Designing a nanobody against a DUF192 protein

A surface that mixes oily side chains with charged ones poses an awkward problem. Covering the oily groups releases water favorably, but every charge or backbone amide buried along with them needs a new partner. This site on a DUF192 domain-containing protein from Halobacteria is such a surface, built mostly from strands and loops.

The target sequence: MKLQHKSKEGEKISLATDVEIANTFLKKAIGLMGKKDLPEGYALMFRFNKTKPRTIHMIGVRTALDVLWVEDGTVNAVKTLPPWTGIGREAADMVIELPPQTATAVMPGDQITVEE

The starting binder, a 125-residue nanobody: DVQLVESGGGLVQPGGSLRLSCAASGRSFSDYNFGWFRQAPGKEREFVVAILSSGNSADAVSLEGRFTISRDNAKNTVYLQINSLRPEDTAVYYCASTFDSGFGLLLEPEIFEYWGQGTLVTVSS

Backbone model:
């Protein structure tokens, strides 16, 4: 499963080659990588059935993360959250956690797609 | 499997305090994050406070620090201390748990795997 970003100019960039969907209990159990940094090319995706404010808290996380808040495939916000103290809250039906500096080209209004 | 049983709910006066308990059954208690959620009549279940397997905790900013979570790994029990109770704190309070992934904690009910039955807290004016 791959995560793709498309800019407003139409340029496609691969953000991750190994996407884990975190809102299934089986996927959470397989993704016991939380004691270490996210591997290169990895993404953790949270999907929801409706848009509402979604809060991410970085307590207990030892590295920064890039975070995307996505609504209907469109990026509402992108933030780099610092370790331990980072907090972010934006409207989304999908939230994506990435290694730091992975989403630097992503802008609000850009499109996010997931490819098999 | 993990089973969670809340207790300690009841009727309290505004300005009072209450301590809720969440007894967990299961072996990997120390590897789990726990959270307290609440649901007032006619509202969606909302995040109150969470405690990580490390013992670090985070609360909802809107609750102004009145809610403190703690855990006792020897007793497999999580506590919620509620201070300066207000009528708007009236709700069913739920304990929930999920495995500690070490990633950013999403403060949403959908990420929590196990849930208790809830305990009612009523704050009367």
């Amino acid at each position: 499963m791959k995560l793709q970003h498309k800019s407003k100019e139409g340029e496609k960039i691969s953000l991750a080659t190994d996407v884990e969907i975190a809102n299934t209990f089986l996927k959470k159990a397989i993704g016991l990588m939380g004691k270490k940094d996210l591997p290169e090319g990895y993404a953790l995706m949270f999907r929801f059935n409706k848009t509402k404010p979604r809060t991410i808290h970085m307590i207990g996380v030892r590295t920064a993360l890039d975070v995307l808040w996505v609504e209907d495939g469109t990026v509402n916000a992108v933030k780099t959250l610092p370790p331990w103290t980072g907090i972010g809250r934006e409207a989304a039906d999908m939230v994506i956690e990435l290694p730091p500096q992975t989403a630097t080209a992503v802008m609000p209004g850009d499109q996010i797609t997931v490819e098999e | 499997d993990v089973q969670l049983v809340e207790s300690g709910g009841g009727l309290v006066q505004p300005g009072g305090s209450l301590r809720l308990s969440c007894a967990a059954s299961g072996r990997s208690f120390s590897d789990y994050n726990f959270g307290w959620f609440r649901q007032a009549p006619g509202k969606e279940r909302e995040f109150v406070v969470a405690i990580l397997s490390s013992g670090n905790s985070a609360d909802a900013v809107s609750l102004e620090g009145r809610f403190t979570i703690s855990r006792d790994n020897a007793k497999n029990t999580v506590y919620l201390q509620i201070n300066s109770l207000r009528p708007e704190d009236t709700a069913v309070y739920y304990c929930a748990s999920t495995f500690d992934s070490g990633f950013g904690l999403l403060l949403e009910p959908e990420i929590f795997e196990y849930w208790g039955q809830g305990t009612l807290v009523t704050v009367s004016s």

All structures and binding effects here are computed predictions, not laboratory measurements. Residues are numbered sequentially along each chain, not by an antibody scheme. Each trial makes changes to the running best, initially the starting nanobody, which has no reliably predicted position on the target.

Trial 1 puts L105S and E108Q into the binder's third binding loop, CDR3, and the result is predicted to bind more poorly than the start. Neither design can be placed with confidence, so contacts cannot say why.

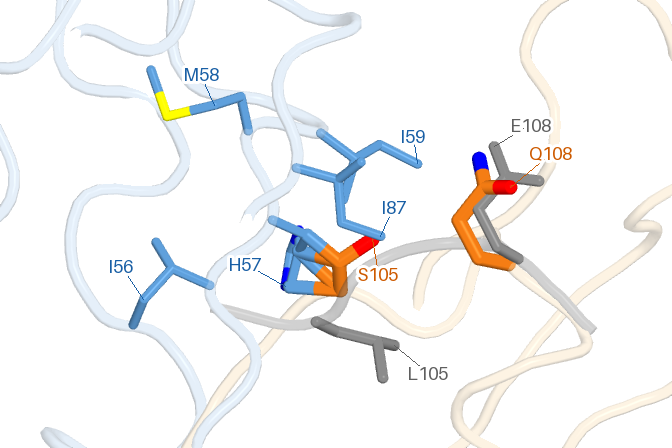
E108Q and L105S near target I56, H57 and I59, with the old binder laid onto the new pose, old side chains gray, new ones orange and target residues blue. In every panel, a dashed line is a polar contact in that particular model; some don't hold up in repeat predictions, and the text doesn't count them.

Trial 2 tries E108F and F112L in CDR3, which weaken predicted affinity. The binder still lacks a dependable pose, leaving no interface to interpret.

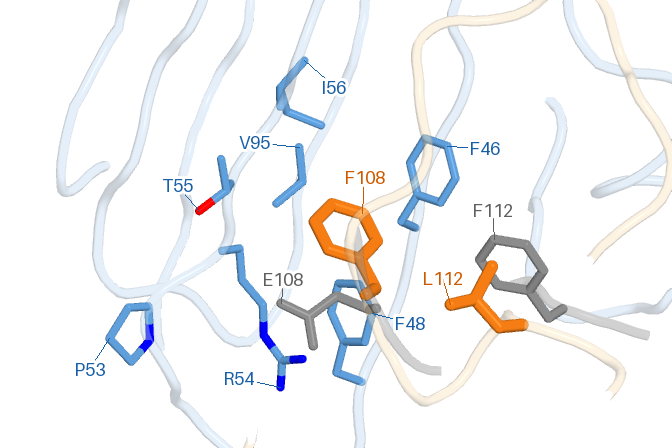
E108F and F112L with target F46, F48 and R54.

With F103W, L107Y and I111R in trial 3, affinity is expected to decrease. These bulkier CDR3 side chains also leave the placement uncertain, and the start remains the running best.

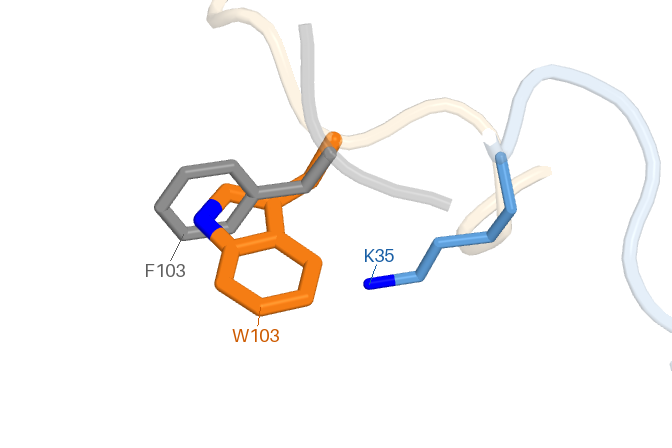
F103W with target K35, the old binder laid onto the new pose.

The predicted affinity conferred by L52F and F103M in trial 4 far exceeds that of the start. A credible pose now appears. Binder F52, in CDR2, rests against target H57 and I59, while M103, in CDR3, nestles among target L38, Y42, L44, L65 and E97. Flexible methionine may fit this largely oily pocket better than a rigid ring, though the credit cannot be divided between the changes. Both are carried forward.

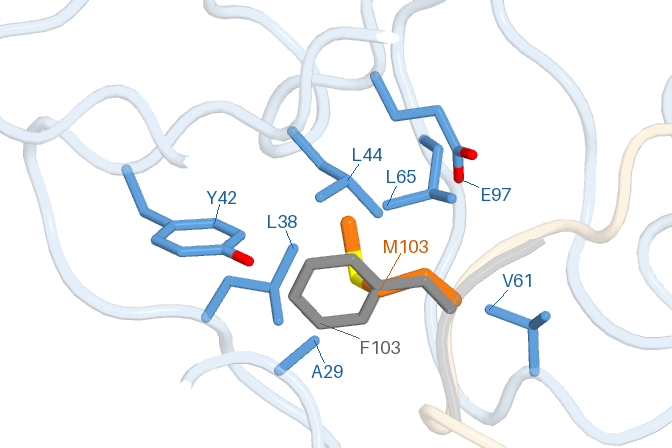
F103M among target L38, Y42, L44, L65 and E97.

Trial 5 brings L106V and E113L into CDR3, with predicted binding about on par with the running best. Binder L106 lies against target F46, F48, I56 and V95, and the shorter valine loses V95. Binder position 113, previously without a steady partner, reaches target N23 and K27. Gains and losses, here and elsewhere in the loop, may cancel. Neither change is kept.

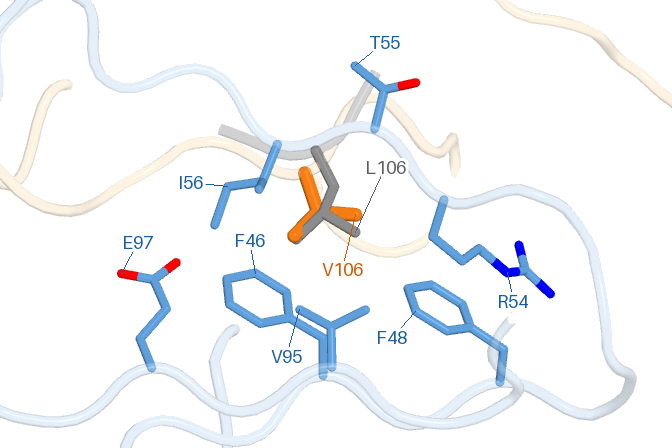
L106V beside target F46, F48, I56 and V95.

Trial 6 combines D100V, E108V and I111R in CDR3, which greatly weaken modelled affinity. No trustworthy pose remains. In the running best, binder D100 touches target M33, E108 forms salt bridges with target K52 and R54, and I111 covers target F46 and F48. Removing those charge pairs while putting a charge on an oily patch is a plausible cause.

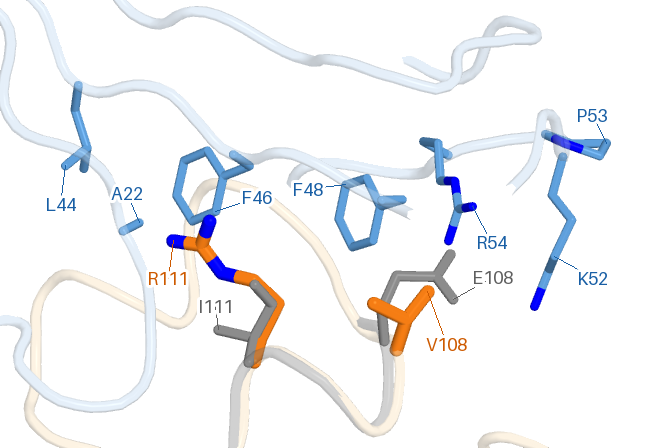
I111R and E108V near target F46, F48, K52 and R54, with the variant laid onto the earlier design's pose.

Given F99M, S101V and L106M in trial 7, affinity is expected to stay about the same. In CDR3, binder F99 had leaned on target I30 and M33, and S101 on target A29, whereas their replacements only graze the region around target K27 and G31. Binder M106 keeps leucine's partners, suggesting that this patch accepts several oily shapes. The running best stands.

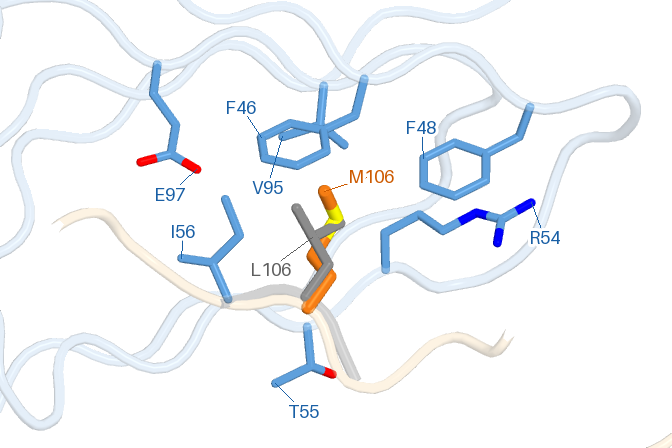
L106M beside target F46, F48, I56 and V95.

In trial 8, the computed affinity from F52W, S101L and L106I exceeds that of the running best. Binder W52 retains target H57 and I59 and adds a hydrogen bond to the I59 backbone, which tryptophan's ring NH can donate and phenylalanine cannot. Binder position 101 moves from target A29 to K27, and I106 keeps the same oily partners. Binder T98 and the I111 backbone also gain hydrogen bonds to target K27, while binder F99 loses target I30 and M33. The new hydrogen bonds may explain the gain. All three changes are carried forward.

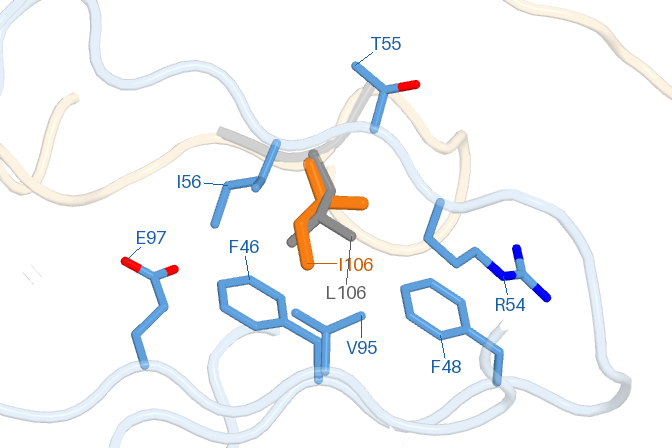
L106I beside target F46, F48, I56 and V95.

Trial 9 introduces S54F in CDR2 and E113Q in CDR3, making a far poorer predicted binder. Binder position 54 leaves target W84 for G60. Neutral Q113 gives up a salt bridge with target K28 and touches target F25 instead. The binder's T98, L101 and I111 also lose their hold on target K27, which a new salt bridge from binder D1 apparently cannot offset.

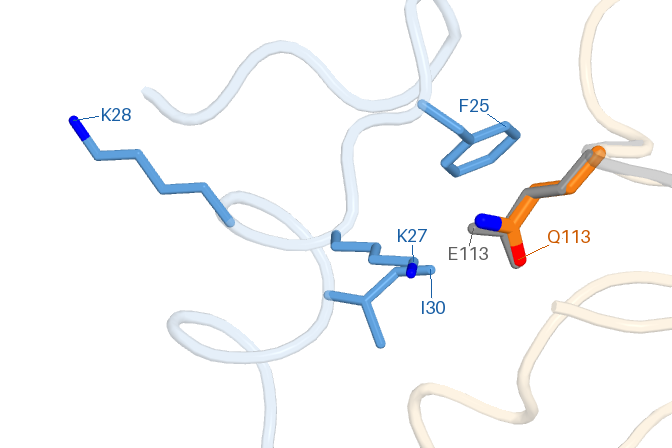
E113Q near target F25, K27 and K28.

Trial 10 tests G104Y and L105N, which sharply lower predicted affinity. These CDR3 positions had bound through their backbones, with G104 hydrogen bonded to target E97 and L105 to the backbone of target H57. The variant has no reliable pose. Glycine may allow a close approach or a backbone turn that tyrosine obstructs.

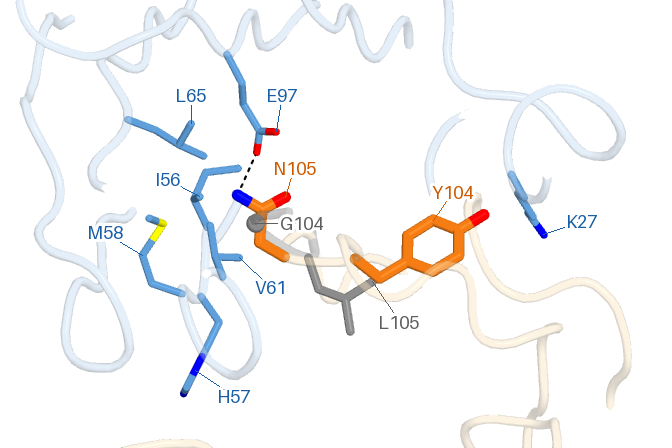
L105N and G104Y with target H57, L65 and E97.

With L101K and G102A in trial 11, affinity is expected to fall steeply. Binder L101 had rested on target K27, and G102 had brushed target G60 and V61, but now the placement is uncertain. A lysine facing a lysine could repel, or alanine could alter the bend of CDR3. The paired changes leave this unresolved.

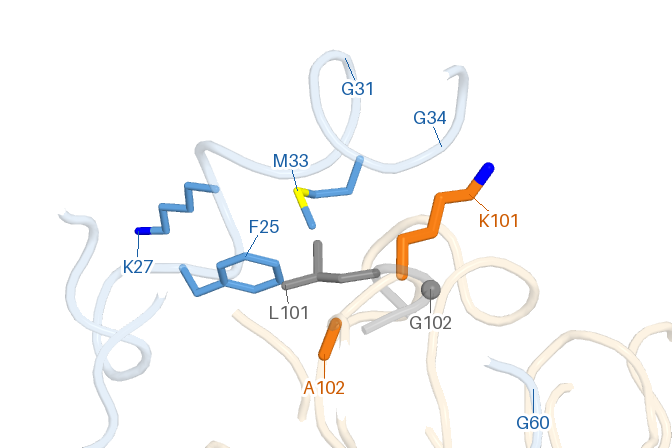
L101K and G102A near target K27, M33 and G60.

The modelled affinity conferred by G102N, G104R and L105M in trial 12 trails the running best by a wide margin. Again there is no credible pose. As in trial 10, the changes hit the CDR3 segment whose backbone bonds to target E97 and H57, so its shape probably matters.

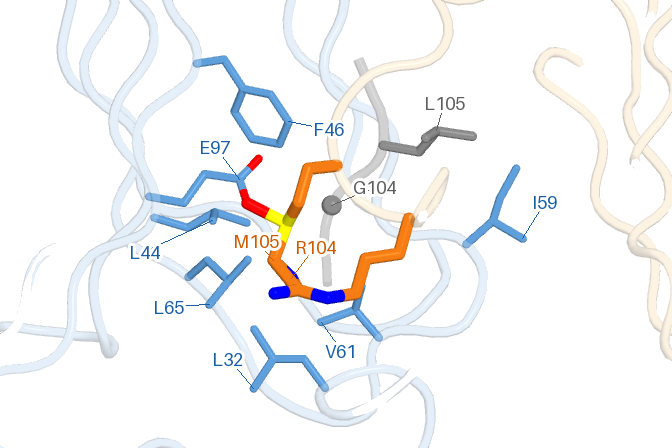
G104R and L105M among target L44, F46, I59 and E97.

Trial 13 places W52L and E108D in the binder, which is predicted to bind far more poorly. Leucine keeps contact with target I59 but loses H57 and the hydrogen bond. Aspartate, one carbon shorter than glutamate, still pairs with target R54 but no longer reaches K52 or F48, and binder framework residue E44 switches from target K50 to K52. Reach may matter as well as charge, though either change could dominate.

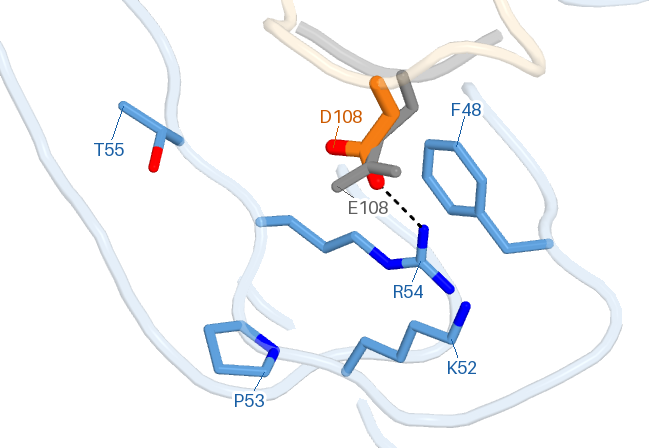
E108D with target F48, K52 and R54.

Trial 14 makes T98R, I106V and I111D in CDR3, greatly weakening computed affinity. Binder position 98 trades its hydrogen bond to target K27 for contact with L26. Binder V106 loses target F48 and V95, and D111 loses target F48 and the bond to K27. Since valine was tolerated in trial 5, suspicion falls more on the new charges, such as an acid against target F46.

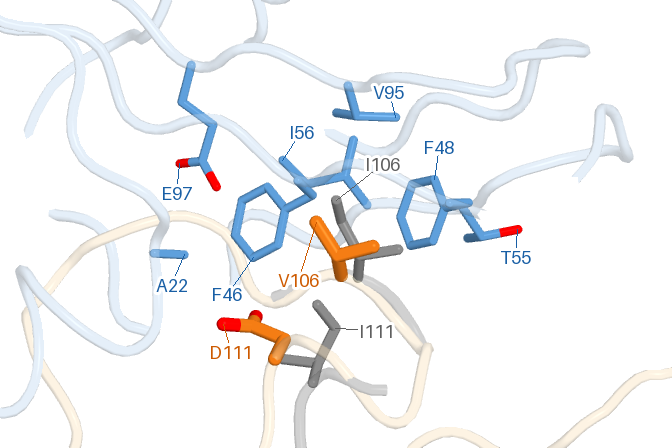
I106V and I111D near target F46, F48, I56 and V95.

In the event of W52M and M103W, trial 15, affinity is expected to drop a long way. Binder M52 holds target I59 but forfeits H57 and the hydrogen bond. Binder W103 adds target Y42, E97 and L98 to methionine's partners, so touching more of a pocket guarantees nothing. The ring may crowd it, or the loss at binder position 52 may outweigh any benefit.

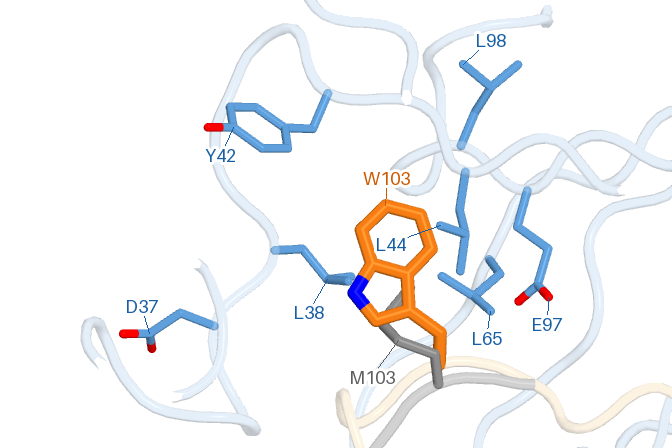
M103W among target L38, Y42, L44, L65, E97 and L98.

For G104D and E108L in trial 16, predicted affinity lies far below that of the running best. The binder adopts a different pose. Its position 104 leaves target E97 for a salt bridge with R54 and backbone bonds to T55 and H57, while L108 moves from target F48, K52 and R54 to L38 and Y42. These pairings look sensible locally but apparently do not replace the original arrangement.

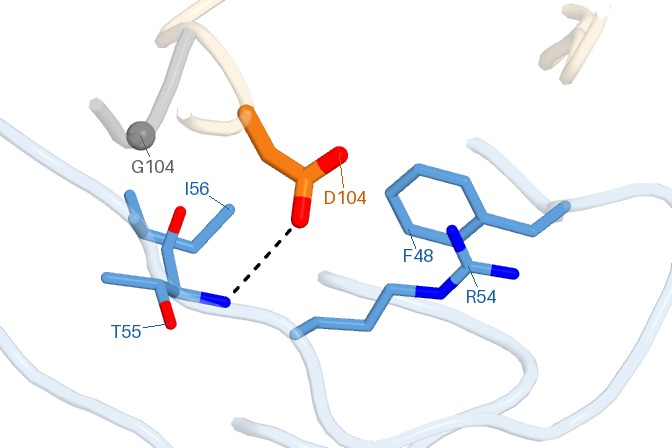
G104D with target F48, R54 and T55, the old binder laid onto the new pose.

Trial 17 puts L101F and L107D into CDR3, giving a poorer predicted binder. The pose shifts, and binder position 101 exchanges target K27 for K28, L32 and L44. Binder L107 had lain against target H57 and bonded backbone to backbone with T55, but aspartate only skims them. Binder W52 and T98 lose their hydrogen bonds too, which may add to the cost. The trial 8 design remains the running best.

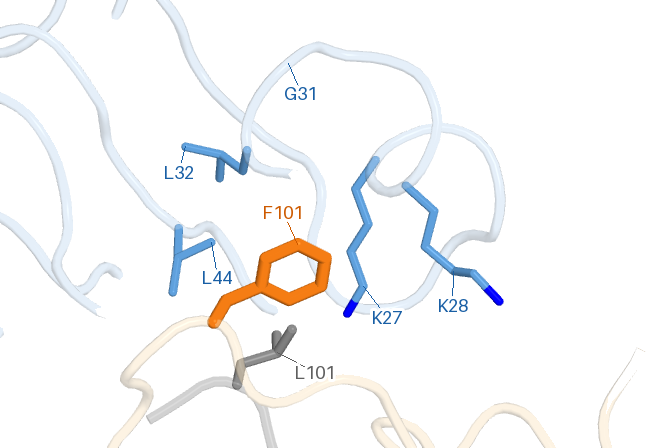
L101F near target K27, K28, L32 and L44.

Trial 18 tries A58V and G102K, which improve predicted affinity. In CDR2, valine turns alanine's glancing touch on target H57 into real packing, a plausible source of the gain. In CDR3, K102 only brushes target M33, G60 and V61, much as glycine brushed the latter two, so this position evidently need not be glycine. Binder T98 and L101 lose target K27, and E108 keeps its salt bridge to target R54 but not its packing there, so contacts explain the result only partly. Both changes are kept.

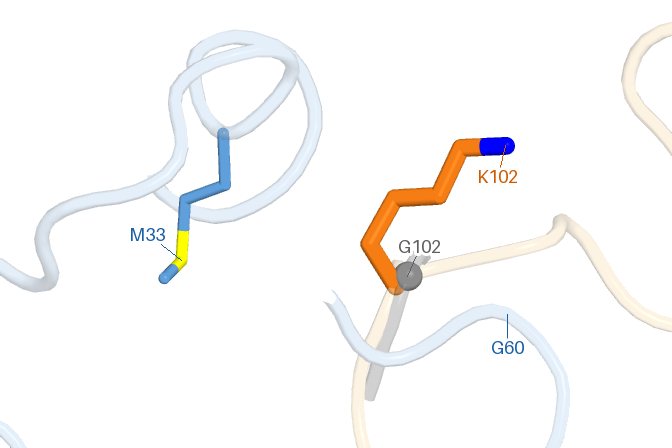
G102K with target M33 and G60.

The overall best is the trial 18 design, carrying L52W, A58V, S101L, G102K, F103M and L106I. It has a confidently modelled interface and is predicted to bind far better than the start.

Its sequence: DVQLVESGGGLVQPGGSLRLSCAASGRSFSDYNFGWFRQAPGKEREFVVAIWSSGNSVDAVSLEGRFTISRDNAKNTVYLQINSLRPEDTAVYYCASTFDLKMGLILEPEIFEYWGQGTLVTVSS

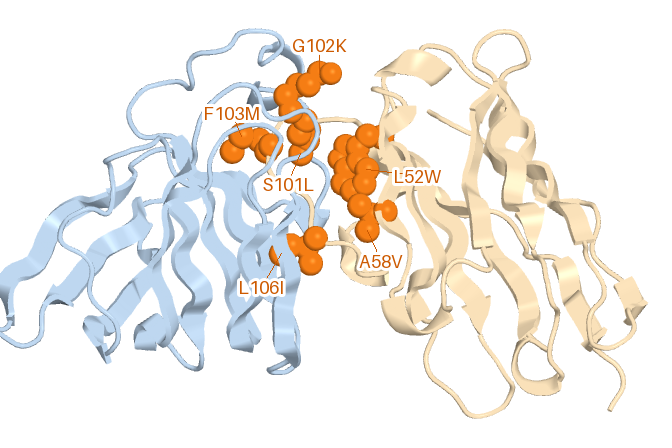
The whole final complex, with the target pale blue, the binder pale orange and side chains that differ from the start as orange spheres.

What does this target want? Every trial combined changes, so individual preferences are inferences. The predictions favor a CDR3 that supplies oily, nonaromatic side chains: methionine at 103 for the pocket of target L38, L44 and L65, and isoleucine at 106 and 111 over target F46 and F48, with some latitude at 106. They favor keeping binder G104 and L105, whose backbones bond to target E97 and H57, and L107 against target H57. In CDR2 they favor tryptophan at 52 to cover target H57 and I59 and donate a hydrogen bond, valine at 58, and a small serine at 54 beside target W84.

Around that core, the predictions favor glutamates facing the target's positive charges, especially binder E108 against target K52 and R54. Binder E44 pairs with target K50, and the more replaceable E113 with target K27. The changes to avoid are those that accompany predicted losses: a side chain at binder 104, a large ring at 103 or 54, a nonaromatic residue at 52, a shorter or uncharged residue at 108, and a charge at 107 or 111.